Biochemist: The target is ATP synthase subunit delta from Streptococcus sanguinis: MDKKQYAIIEKYALPFVQTVFEKGQQEDVFEKLSQIKAVFAETGLADFLSHIGISDHEKEKSLRLFQNSGSQLLDNLIEIVILNHREDLFYEIVLESQHQLEKISNEFEVTLRSVQPLTASQKEKIRPIIEQKMGLKVRSLKEELDSSLIGGFVISANNKTIDASIKRQLQVIKEKLK

The starting antibody Fv, numbered sequentially along each chain, is: VH: EVKLLESGPGLVQPSQTLSLTCTVSGFSLTKSHISWVRQPPGKGLEWIAAIYAAGSTDYNSALKSRLSINRDTSKSQVFLKMNSLQTEDTAIYFCTRGGSKKKEGYWGPGTMVTVSS VL: DIQMTQSPPSLSASLGDKVTITCQASQDISDKVAWYQQKPGKAPRQLIRYASELSLGTPSRFSGSGSGRDFSFSISNVASEDIASYYCLQGRGELTFGAGTKLEIK

Folding the sequences together gives this model.
């Protein structure tokens, strides 16, 4: 994502999130944003909205399906995105808005990448370590399998990464042997 | 592997109907948007029509009265018909799946259509 | 109908040059411009979308800029494989291409 697009995305997300917070609607809006993300994950809508060869009218129709959400603030955000013809950035605005809500609460979805799933006992032990090391609360722990790590794990949240993989350790050893 | 391939009649006479087929592979028509673009010999590009993943269609407004775009998703085919052909409809006709943030754009090699008595 | 006035219609460059092509829209189209490359005898390929975003697989020596009505496309360090015609496309309304620019290498 280039710096120009990110600046545009922030122009929508930051004022929206600030208003949501001022009105005490953080939990309701966070849940509604999650529901929108689920639709994007299950469909080709992100590609549709970002396709320069599709008319603004067709993109507008698609976004209006999310209006009447039960949140006046979210419905207003959607209307502003449509009026400014920025349907192409809507998914990114949703992602950034949710990220900003996480930053306000200091409670994040944490991604754990590993070669094999961790046991329930391992997850229980690692949660307080993550919170201490990253200075945040864990909202949820999302596991992703990544056989390229060879072993160990990588933890990501709030644009921070803790890399405790065997792949990383082997790379460090290779550099020392040069 | 993503591929698009146009097929058509090559030579047609004025006033006849053009029928073109775009056969695709490596992706689903129900999750992709297909457009037709033409290029007269030695000239630039002109967008003609599109059919979207959900089945809705768009047409070049100057050509709309003569155009029809349809598809058969089970055969991975998109069809373009153009009525009342004239010599200025002579062009290479391309079908294309446009690119997005996550998907690379692809074009067929094009099929030449010559409209001549 | 939105028209794209593209210039120049042709240009000649030496290897390693930087070249710039412009398009002017007949009305405000925000950043809804794409740039296409068409090598001789080949289908077009999208290089730039939304005025400045590189399409997947586009080398970084290609760039685009502009907003509103005035847009530019540049190739830095021109190479022999850049011999092609280049077209802008507006995506605000019904899709229209510029007339094209033919790039030749001296």
């Amino acid at each position: 994502m280039d710096k120009k697009q990110y600046a545009i995305i922030e122009k929508y997300a930051l004022p929206f999130v600030q208003t949501v917070f001022e009105k005490g609607q953080q939990e309701d809006v966070f849940e509604k944003l999650s529901q929108i993300k689920a639709v994007f994950a299950e469909t080709g809508l992100a590609d549709f909205l970002s396709h320069i060869g599709i008319s603004d009218h067709e993109k507008e129709k698609s976004l209006r399906l999310f209006q009447n959400s039960g949140s006046q603030l979210l419905d207003n955000l959607i209307e502003i995105v449509i009026l400014n013809h920025r349907e192409d950035l809507f998914y990114e605005i949703v992602l950034e808005s949710q990220h900003q809500l996480e930053k306000i609460s200091n409670e994040f979805e944490v991604t754990l990448r590993s070669v094999q799933p961790l046991t329930a006992s391992q997850k229980e032990k690692i949660r307080p370590i993550i919170e201490q090391k990253m200075g945040l609360k864990v909202r949820s722990l999302k596991e992703e399998l990544d056989s390229s790590l060879i072993g160990g794990f990588v933890i990501s949240a709030n644009n921070k990464t803790i890399d405790a993989s065997i792949k990383r350790q082997l790379q460090v050893i290779k550099e020392k042997l040069k | 592997e993503v591929k698009l391939l146009e097929s058509g009649p090559g030579l047609v006479q004025p006033s006849q109907t053009l029928s073109l087929t775009c056969t695709v592979s490596g992706f689903s028509l129900t999750k992709s948007h297909i457009s037709w673009v033409r290029q007269p010999p030695g000239k630039g590009l002109e967008w003609i029509a599109a059919i979207y993943a959900a089945g809705s269609t768009d047409y070049n407004s100057a050509l709309k009265s003569r155009l029809s775009i349809n598809r058969d998703t089970s055969k991975s085919q998109v069809f373009l018909k153009m009525n009342s052909l004239q010599t200025e409809d002579t062009a290479i006709y391309f079908c294309t799946r446009g690119g997005s943030k996550k998907k690379e754009g692809y074009w067929g090699p094009g099929t030449m259509v010559t409209v001549s008595s | 109908d939105i028209q794209m006035t593209q210039s120049p219609p042709s240009l000649s460059a030496s290897l390693g040059d930087k070249v710039t092509i412009t398009c002017q829209a007949s009305q405000d189209i925000s950043d809804k411009v794409a740039w296409y490359q068409q090598k001789p005898g080949k289908a077009p390929r999208q290089l730039i979308r939304y005025a400045s975003e590189l399409s997947l697989g586009t080398p970084s020596r290609f760039s685009g800029s502009g907003s509103g009505r005035d847009f530019s496309f540049s190739i830095s360090n021109v190479a022999s494989e850049d011999i092609a015609s280049y077209y802008c496309l507006q995506g605000r309304g019904e899709l229209t291409f510029g007339a094209g620019t033919k790039l030749e290498i001296k």

Structural biologist: All the structures and outcomes here are unverified model predictions, not measurements.

Biochemist: The first trial is LC S52A, in CDR-L2, where the serine only grazes the target's Asp2. How would you characterise its effect on binding?

Structural biologist: Predicted binding is essentially unaltered, so the starting design remains the template. Alanine makes no lasting contact, and elsewhere HC Asp58 gains a hydrogen bond to the target's Ser55. The serine hydroxyl probably contributes little.

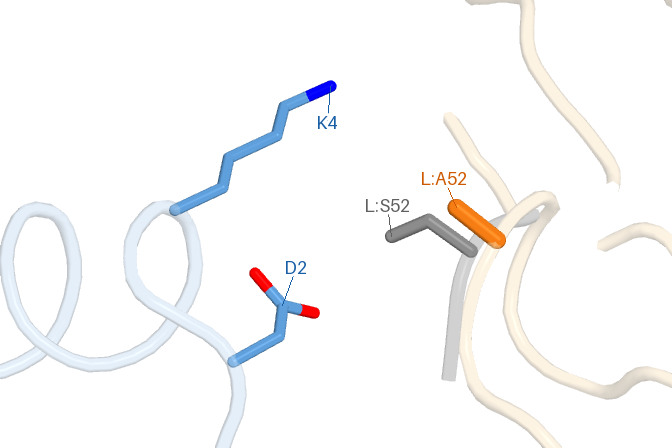
LC S52A beside target Asp2 and Lys4, with the old side chain gray, the new one orange and target residues blue. These views use one predicted model apiece and draw its polar contacts as dashes; the text goes by what most predictions agree on, which may be fewer bonds.

Biochemist: Next is LC S52Y/E53Q/R92H. Besides that serine, it replaces Glu53, which hydrogen-bonds to the target's Gln5, and CDR-L3 Arg92, which forms a salt bridge with Asp56 and both hydrogen-bonds to and rests against His85. Gain, loss or wash?

Structural biologist: A predicted gain, and this becomes the template. LC Tyr52 hydrogen-bonds to the target's Asp2 and lies against Asp2 and Lys4. LC Gln53 only brushes Gln5, while LC His92 hydrogen-bonds to Asp56 and keeps the packing with His85. Tyrosine's longer reach is a plausible explanation, but the mutations come together, so none can take the credit.

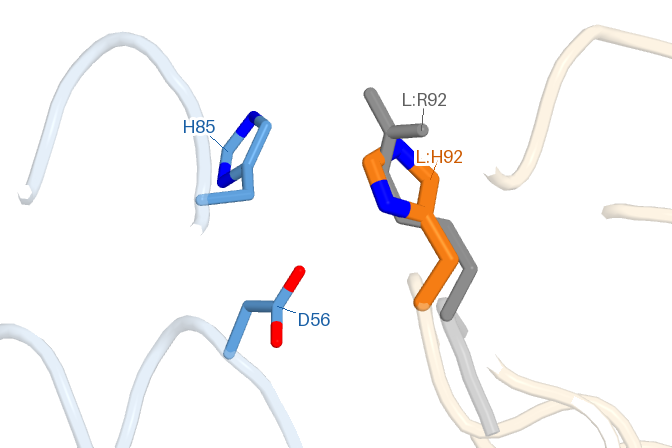
LC R92H with target Asp56 and His85.

Biochemist: Now LC V33I/R49V/Y50L. Val33 is marginally in touch with the target's Ile52, and framework Arg49 hydrogen-bonds to the backbone of Ser50. Tyr50, in CDR-L2, bonds to that backbone and to Lys59, and nestles against Ser50, Ile52 and Asp88. Does this variant outperform the template?

Structural biologist: No, it is predicted to underperform badly, and the model cannot place it reliably on the target. Valine and leucine side chains cannot hydrogen-bond, so losing the polar links from LC Arg49 and Tyr50 is a likely cause, though the individual effects are inseparable here.

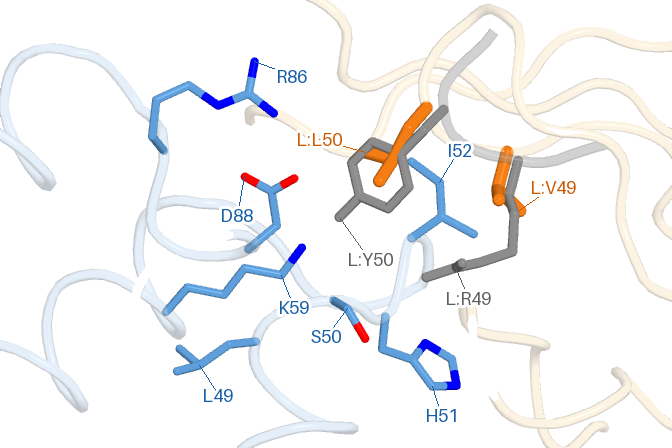
LC Y50L/R49V with the target around Ser50, Ile52, Lys59 and Asp88.

Biochemist: Take LC Q53Y, where the glutamine just brushes the target's Gln5. Is that a stronger binder than the template, or a weaker one?

Structural biologist: A weaker one, by prediction, so glutamine stays. No dependable binding geometry emerges. A second bulky ring beside LC Tyr52 might be hard to accommodate, but the glutamine's faint contact does not explain the loss.

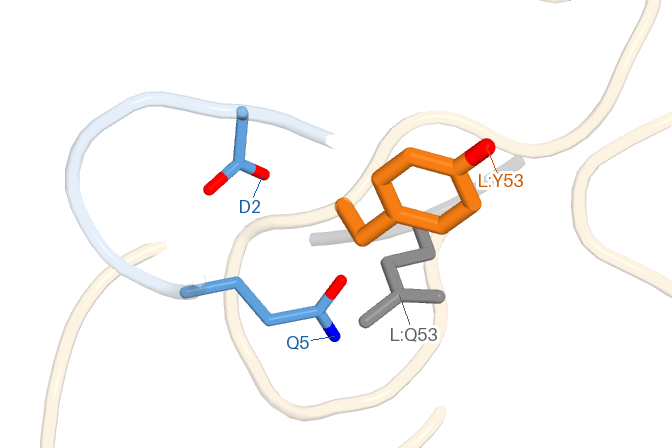
LC Q53Y near target Asp2 and Gln5.

Biochemist: Consider HC S56A/G98T with LC Y50R. CDR-H2 Ser56 hydrogen-bonds to the target's Glu58, the backbone of CDR-H3 Gly98 bonds to His51, and LC Tyr50 has its contacts with Ser50, Ile52, Lys59 and Asp88. What happens to binding?

Structural biologist: It is expected to suffer severely, with no trustworthy pose, and the template stands. Arginine would bring positive charge near the target's Lys59 while removing a flat packing surface. Alanine also gives up a hydroxyl, and threonine could restrict the loop's backbone. Any of these might contribute.

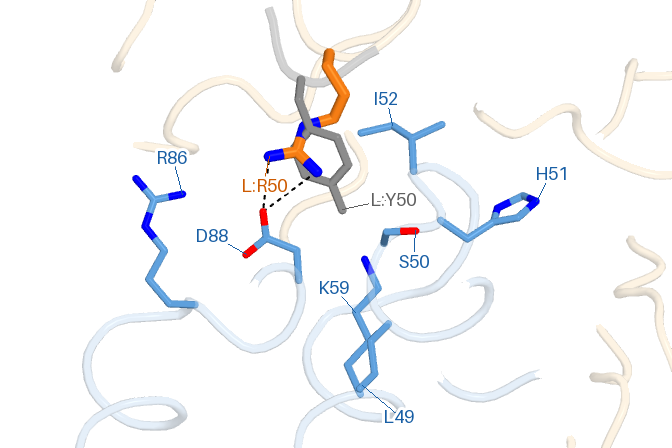
LC Y50R with the target around Ser50, Ile52, Lys59 and Asp88.

Biochemist: Then there is HC Y52N with LC H92R. The CDR-H2 tyrosine sits against the target's Phe48, Ile54 and Glu58, and the histidine engages Asp56 and His85. Up, down or a wash?

Structural biologist: A wash in the model, so neither is kept. HC Asn52 hardly reaches Phe48, while LC Arg92 restores the salt bridge to Asp56 and the hydrogen bond to His85. Those bonds may offset the lost packing, or both changes may matter little.

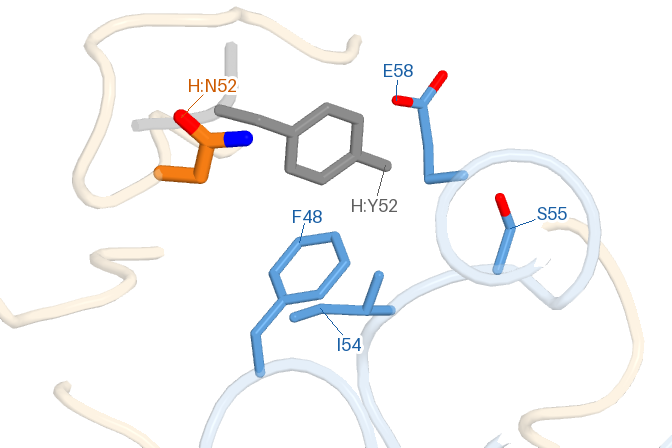
HC Y52N with target Phe48, Ile54, Ser55 and Glu58.

Biochemist: What about HC Y52F alone, at that same site against Phe48, Ile54 and Glu58? Does it beat the template?

Structural biologist: Yes, it is predicted to, and it becomes the new template. Phenylalanine keeps the same neighbours. Elsewhere, HC His33 hydrogen-bonds to the backbone of the target's Phe48, HC Asp58 comes against Glu58, and LC His92 makes a backbone-to-backbone bond with Asp56. The tyrosine hydroxyl had no evident partner, so removing it may let the ring settle better on a largely hydrophobic patch.

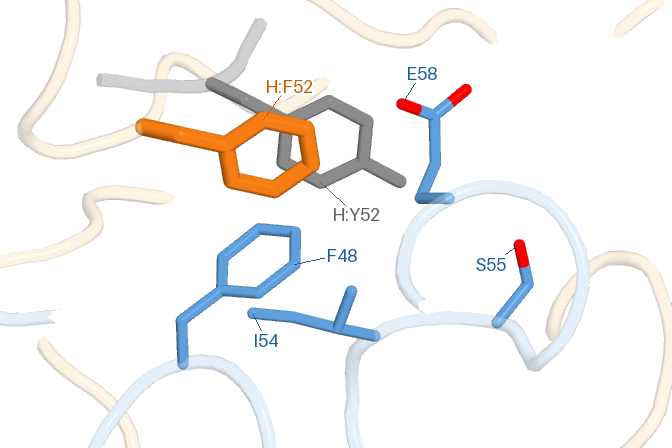
HC Y52F with target Phe48, Ile54, Ser55 and Glu58.

Biochemist: In CDR-H3, HC S100V replaces a serine that touches and hydrogen-bonds to the target's Asp47. Stronger or weaker?

Structural biologist: Weaker, as modelled, so the template is unchanged. Valine still touches Asp47 but cannot hydrogen-bond to it. HC His33 shifts from the target's Phe48 to His51, the HC Gly99 backbone bonds to His51, and HC Lys101 loses its salt bridge with Glu92. In this setting, the rearrangement apparently fails to repay the lost polar contacts.

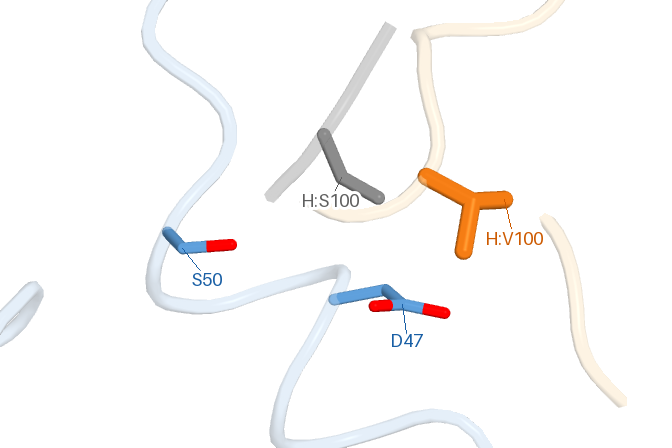
HC S100V with target Asp47 and Ser50.

Biochemist: Next door is HC G99N, where the glycine has only fleeting contact with the target's His51. How does binding respond?

Structural biologist: Computed binding is about the same, and glycine stays. Asparagine merely skims His51 and Ile52. The HC Lys101 backbone gains a hydrogen bond to the target's Ser50, and LC Lys32 settles against His85, but LC Tyr50 loses its bond to the Ser50 backbone. That looks like an even exchange.

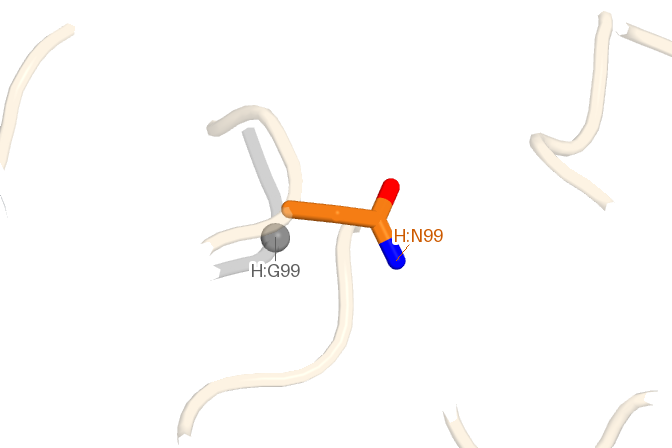
HC G99N, with no target residue near enough to be drawn.

Biochemist: This trial combines HC S100V with LC L95P. The serine bonds to the target's Asp47, and the leucine, in CDR-L3, rests on Gly53. Gain, loss or wash?

Structural biologist: A predicted gain, and both mutations enter the template. HC Val100 lies against Asp47, LC Pro95 scarcely touches Gly53, and LC Arg49 loses its bond to the Ser50 backbone. Since valine alone was unfavourable on the same template, the proline makes the difference, although it is not tested without valine. The contacts do not explain the improvement. Proline restricts the backbone and might hold CDR-L3 in a useful shape.

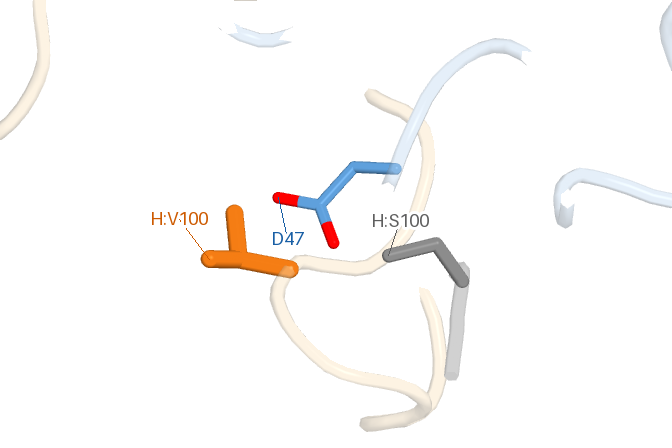
HC S100V by target Asp47, with the old binder laid onto the new pose.

Biochemist: Suppose we go back to starting residues with HC V100S and LC Y52S/H92R. Currently the valine touches the target's Asp47, the tyrosine engages Asp2 and Lys4, and the histidine holds Asp56 and His85. Does that outperform the template?

Structural biologist: No, it is expected to underperform, so the template holds. HC Ser100 regains its bond to Asp47, LC Arg92 its salt bridge with Asp56 and bond to His85, and LC Arg49 its bond to Ser50. However, LC Ser52 barely reaches Asp2, and LC Lys32 loses its salt bridge with Asp88, while also moving away from the like-charged Arg86. Those lost contacts may outweigh the restored ones, but no single reversion can be blamed.

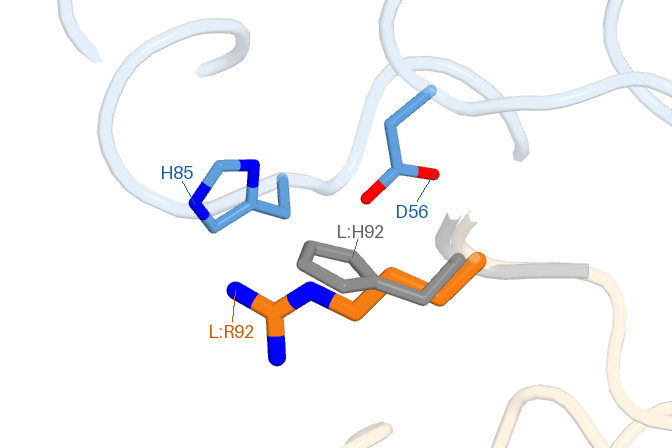
LC H92R with target Asp56 and His85.

Biochemist: In HC G98N/K102N, the glycine now only grazes the target's His51, and the lysine has no persistent contact. Would you call this a stronger binder or a weaker one?

Structural biologist: Neither; it is predicted to bind about equivalently and is not carried forward. HC Asn98 lies against His51, while HC Asn102 stays out of contact. LC Arg49 recovers its bond to the target's Ser50, and LC Pro95 rests on Gly53. The loop seems to tolerate both asparagines without a net benefit.

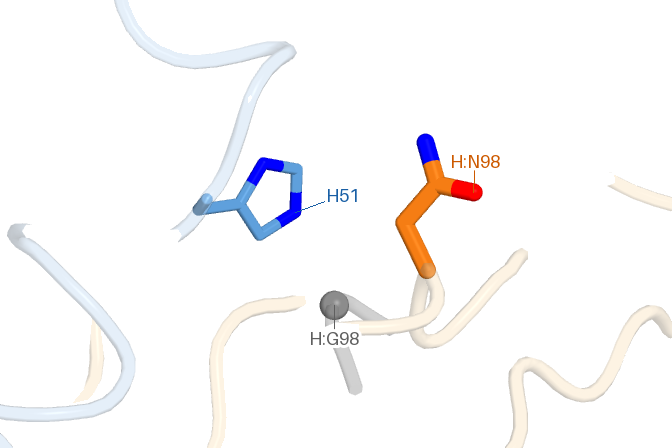
HC G98N beside target His51.

Biochemist: Over in CDR-H1, HC K31W replaces a lysine in light contact with the target's Glu42 and Gly44. What is the effect on binding?

Structural biologist: Predicted binding suffers, so lysine stays. Tryptophan lies against the target's Thr43, but that may be a poor return for a large hydrophobic ring at the rim. Lysine might also offer a loose attraction to Glu42, even without a salt bridge.

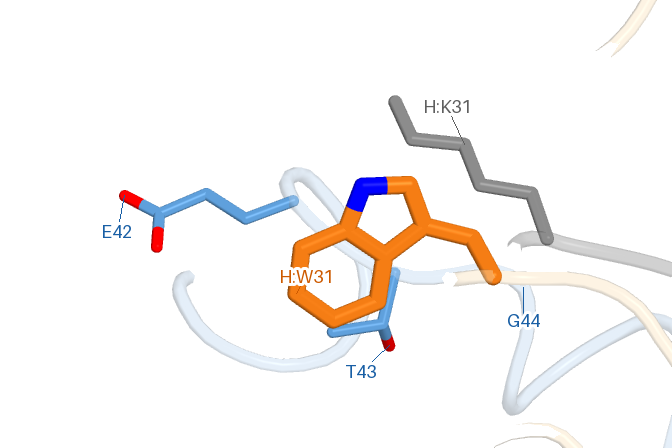
HC K31W with target Glu42, Thr43 and Gly44.

Biochemist: Now LC S30M/Y52L. The CDR-L1 serine just reaches the target's Arg86, and the tyrosine hydrogen-bonds to Asp2 and leans on Asp2 and Lys4. Gain, loss or wash?

Structural biologist: A computed wash, leaving the template as it is. LC Met30 lies along the target's His85 and Arg86, while LC Leu52 hardly touches Asp2. LC Gln53 picks up a hydrogen bond to Gln5, and LC Lys32 gains packing with His85 but loses its salt bridge with Asp88. New contacts may compensate for the tyrosine's, so that residue does not appear indispensable.

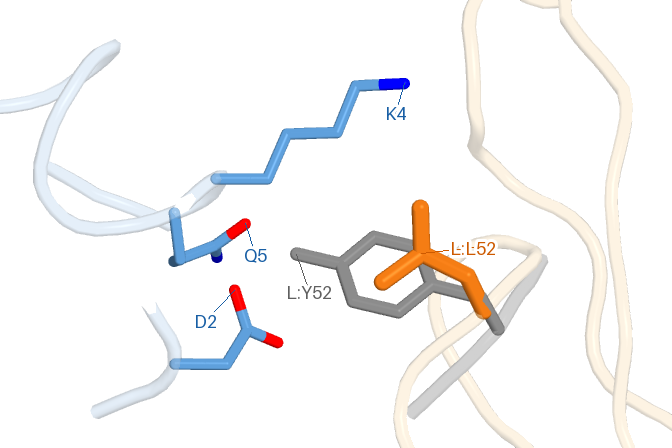
LC Y52L with target Asp2, Lys4 and Gln5.

Biochemist: Take HC G98N with LC Y50K. The glycine grazes the target's His51, and the tyrosine bonds to Ser50 and Lys59 while fitting against Ser50, Ile52 and Asp88. Does this do better than the template?

Structural biologist: No, it is predicted to do far worse, with no reliable placement, and is dropped. HC G98N was tolerated alongside K102N, which points to LC Y50K. A flexible, charged lysine probably cannot reproduce the ring's packing and hydroxyl bonding, and it may be repelled by the target's Lys59.

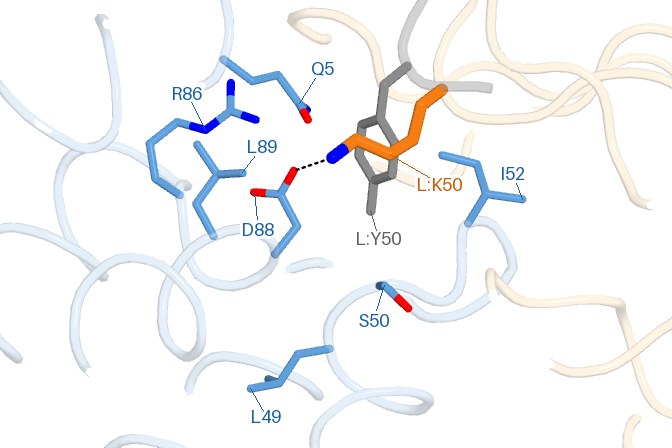
LC Y50K with the target around Ser50, Ile52, Arg86 and Asp88.

Biochemist: Which design comes out best overall?

Structural biologist: The one carrying HC Y52F/S100V and LC S52Y/E53Q/R92H/L95P. It is predicted to be far better than the starting design, with moderate confidence in the modelled interface. Its sequence is: VH: EVKLLESGPGLVQPSQTLSLTCTVSGFSLTKSHISWVRQPPGKGLEWIAAIFAAGSTDYNSALKSRLSINRDTSKSQVFLKMNSLQTEDTAIYFCTRGGVKKKEGYWGPGTMVTVSS VL: DIQMTQSPPSLSASLGDKVTITCQASQDISDKVAWYQQKPGKAPRQLIRYAYQLSLGTPSRFSGSGSGRDFSFSISNVASEDIASYYCLQGHGEPTFGAGTKLEIK

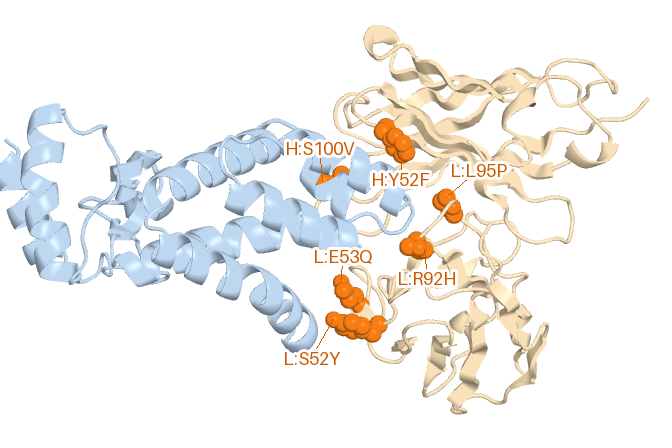
The whole final complex, with the target pale blue, the binder pale orange and side chains that differ from the start as orange spheres.

Biochemist: So what does this target want from a binder?

Structural biologist: The predictions favour aromatic residues around the target's stretch from Phe48 to Ile54. LC Tyr50 offers a ring against Ser50, Ile52 and Asp88, plus hydrogen bonds to Ser50 and Lys59. Every variant replacing it fares much worse, though each carries other mutations. At HC position 52, phenylalanine suits the Phe48 and Ile54 patch better than tyrosine. HC His33 and LC Ala34 add packing against Ile54 and Ile52 respectively.

Around that centre, the model favours polar partners. LC Asp31 pairs with the target's Arg86, LC Lys32 with Asp56 and Asp88, and LC His92 engages Asp56 and His85. LC Tyr52 reaches Asp2 and Lys4, although its individual contribution is unresolved. HC Val100, against Asp47, is favoured only in company with LC Pro95.

The predictions argue against leucine or a positive charge in place of LC Tyr50, and against bulky aromatics at LC position 53 or HC position 31. Extra contacts alone are a poor guide, since asparagines in CDR-H3 add some without improving predicted binding.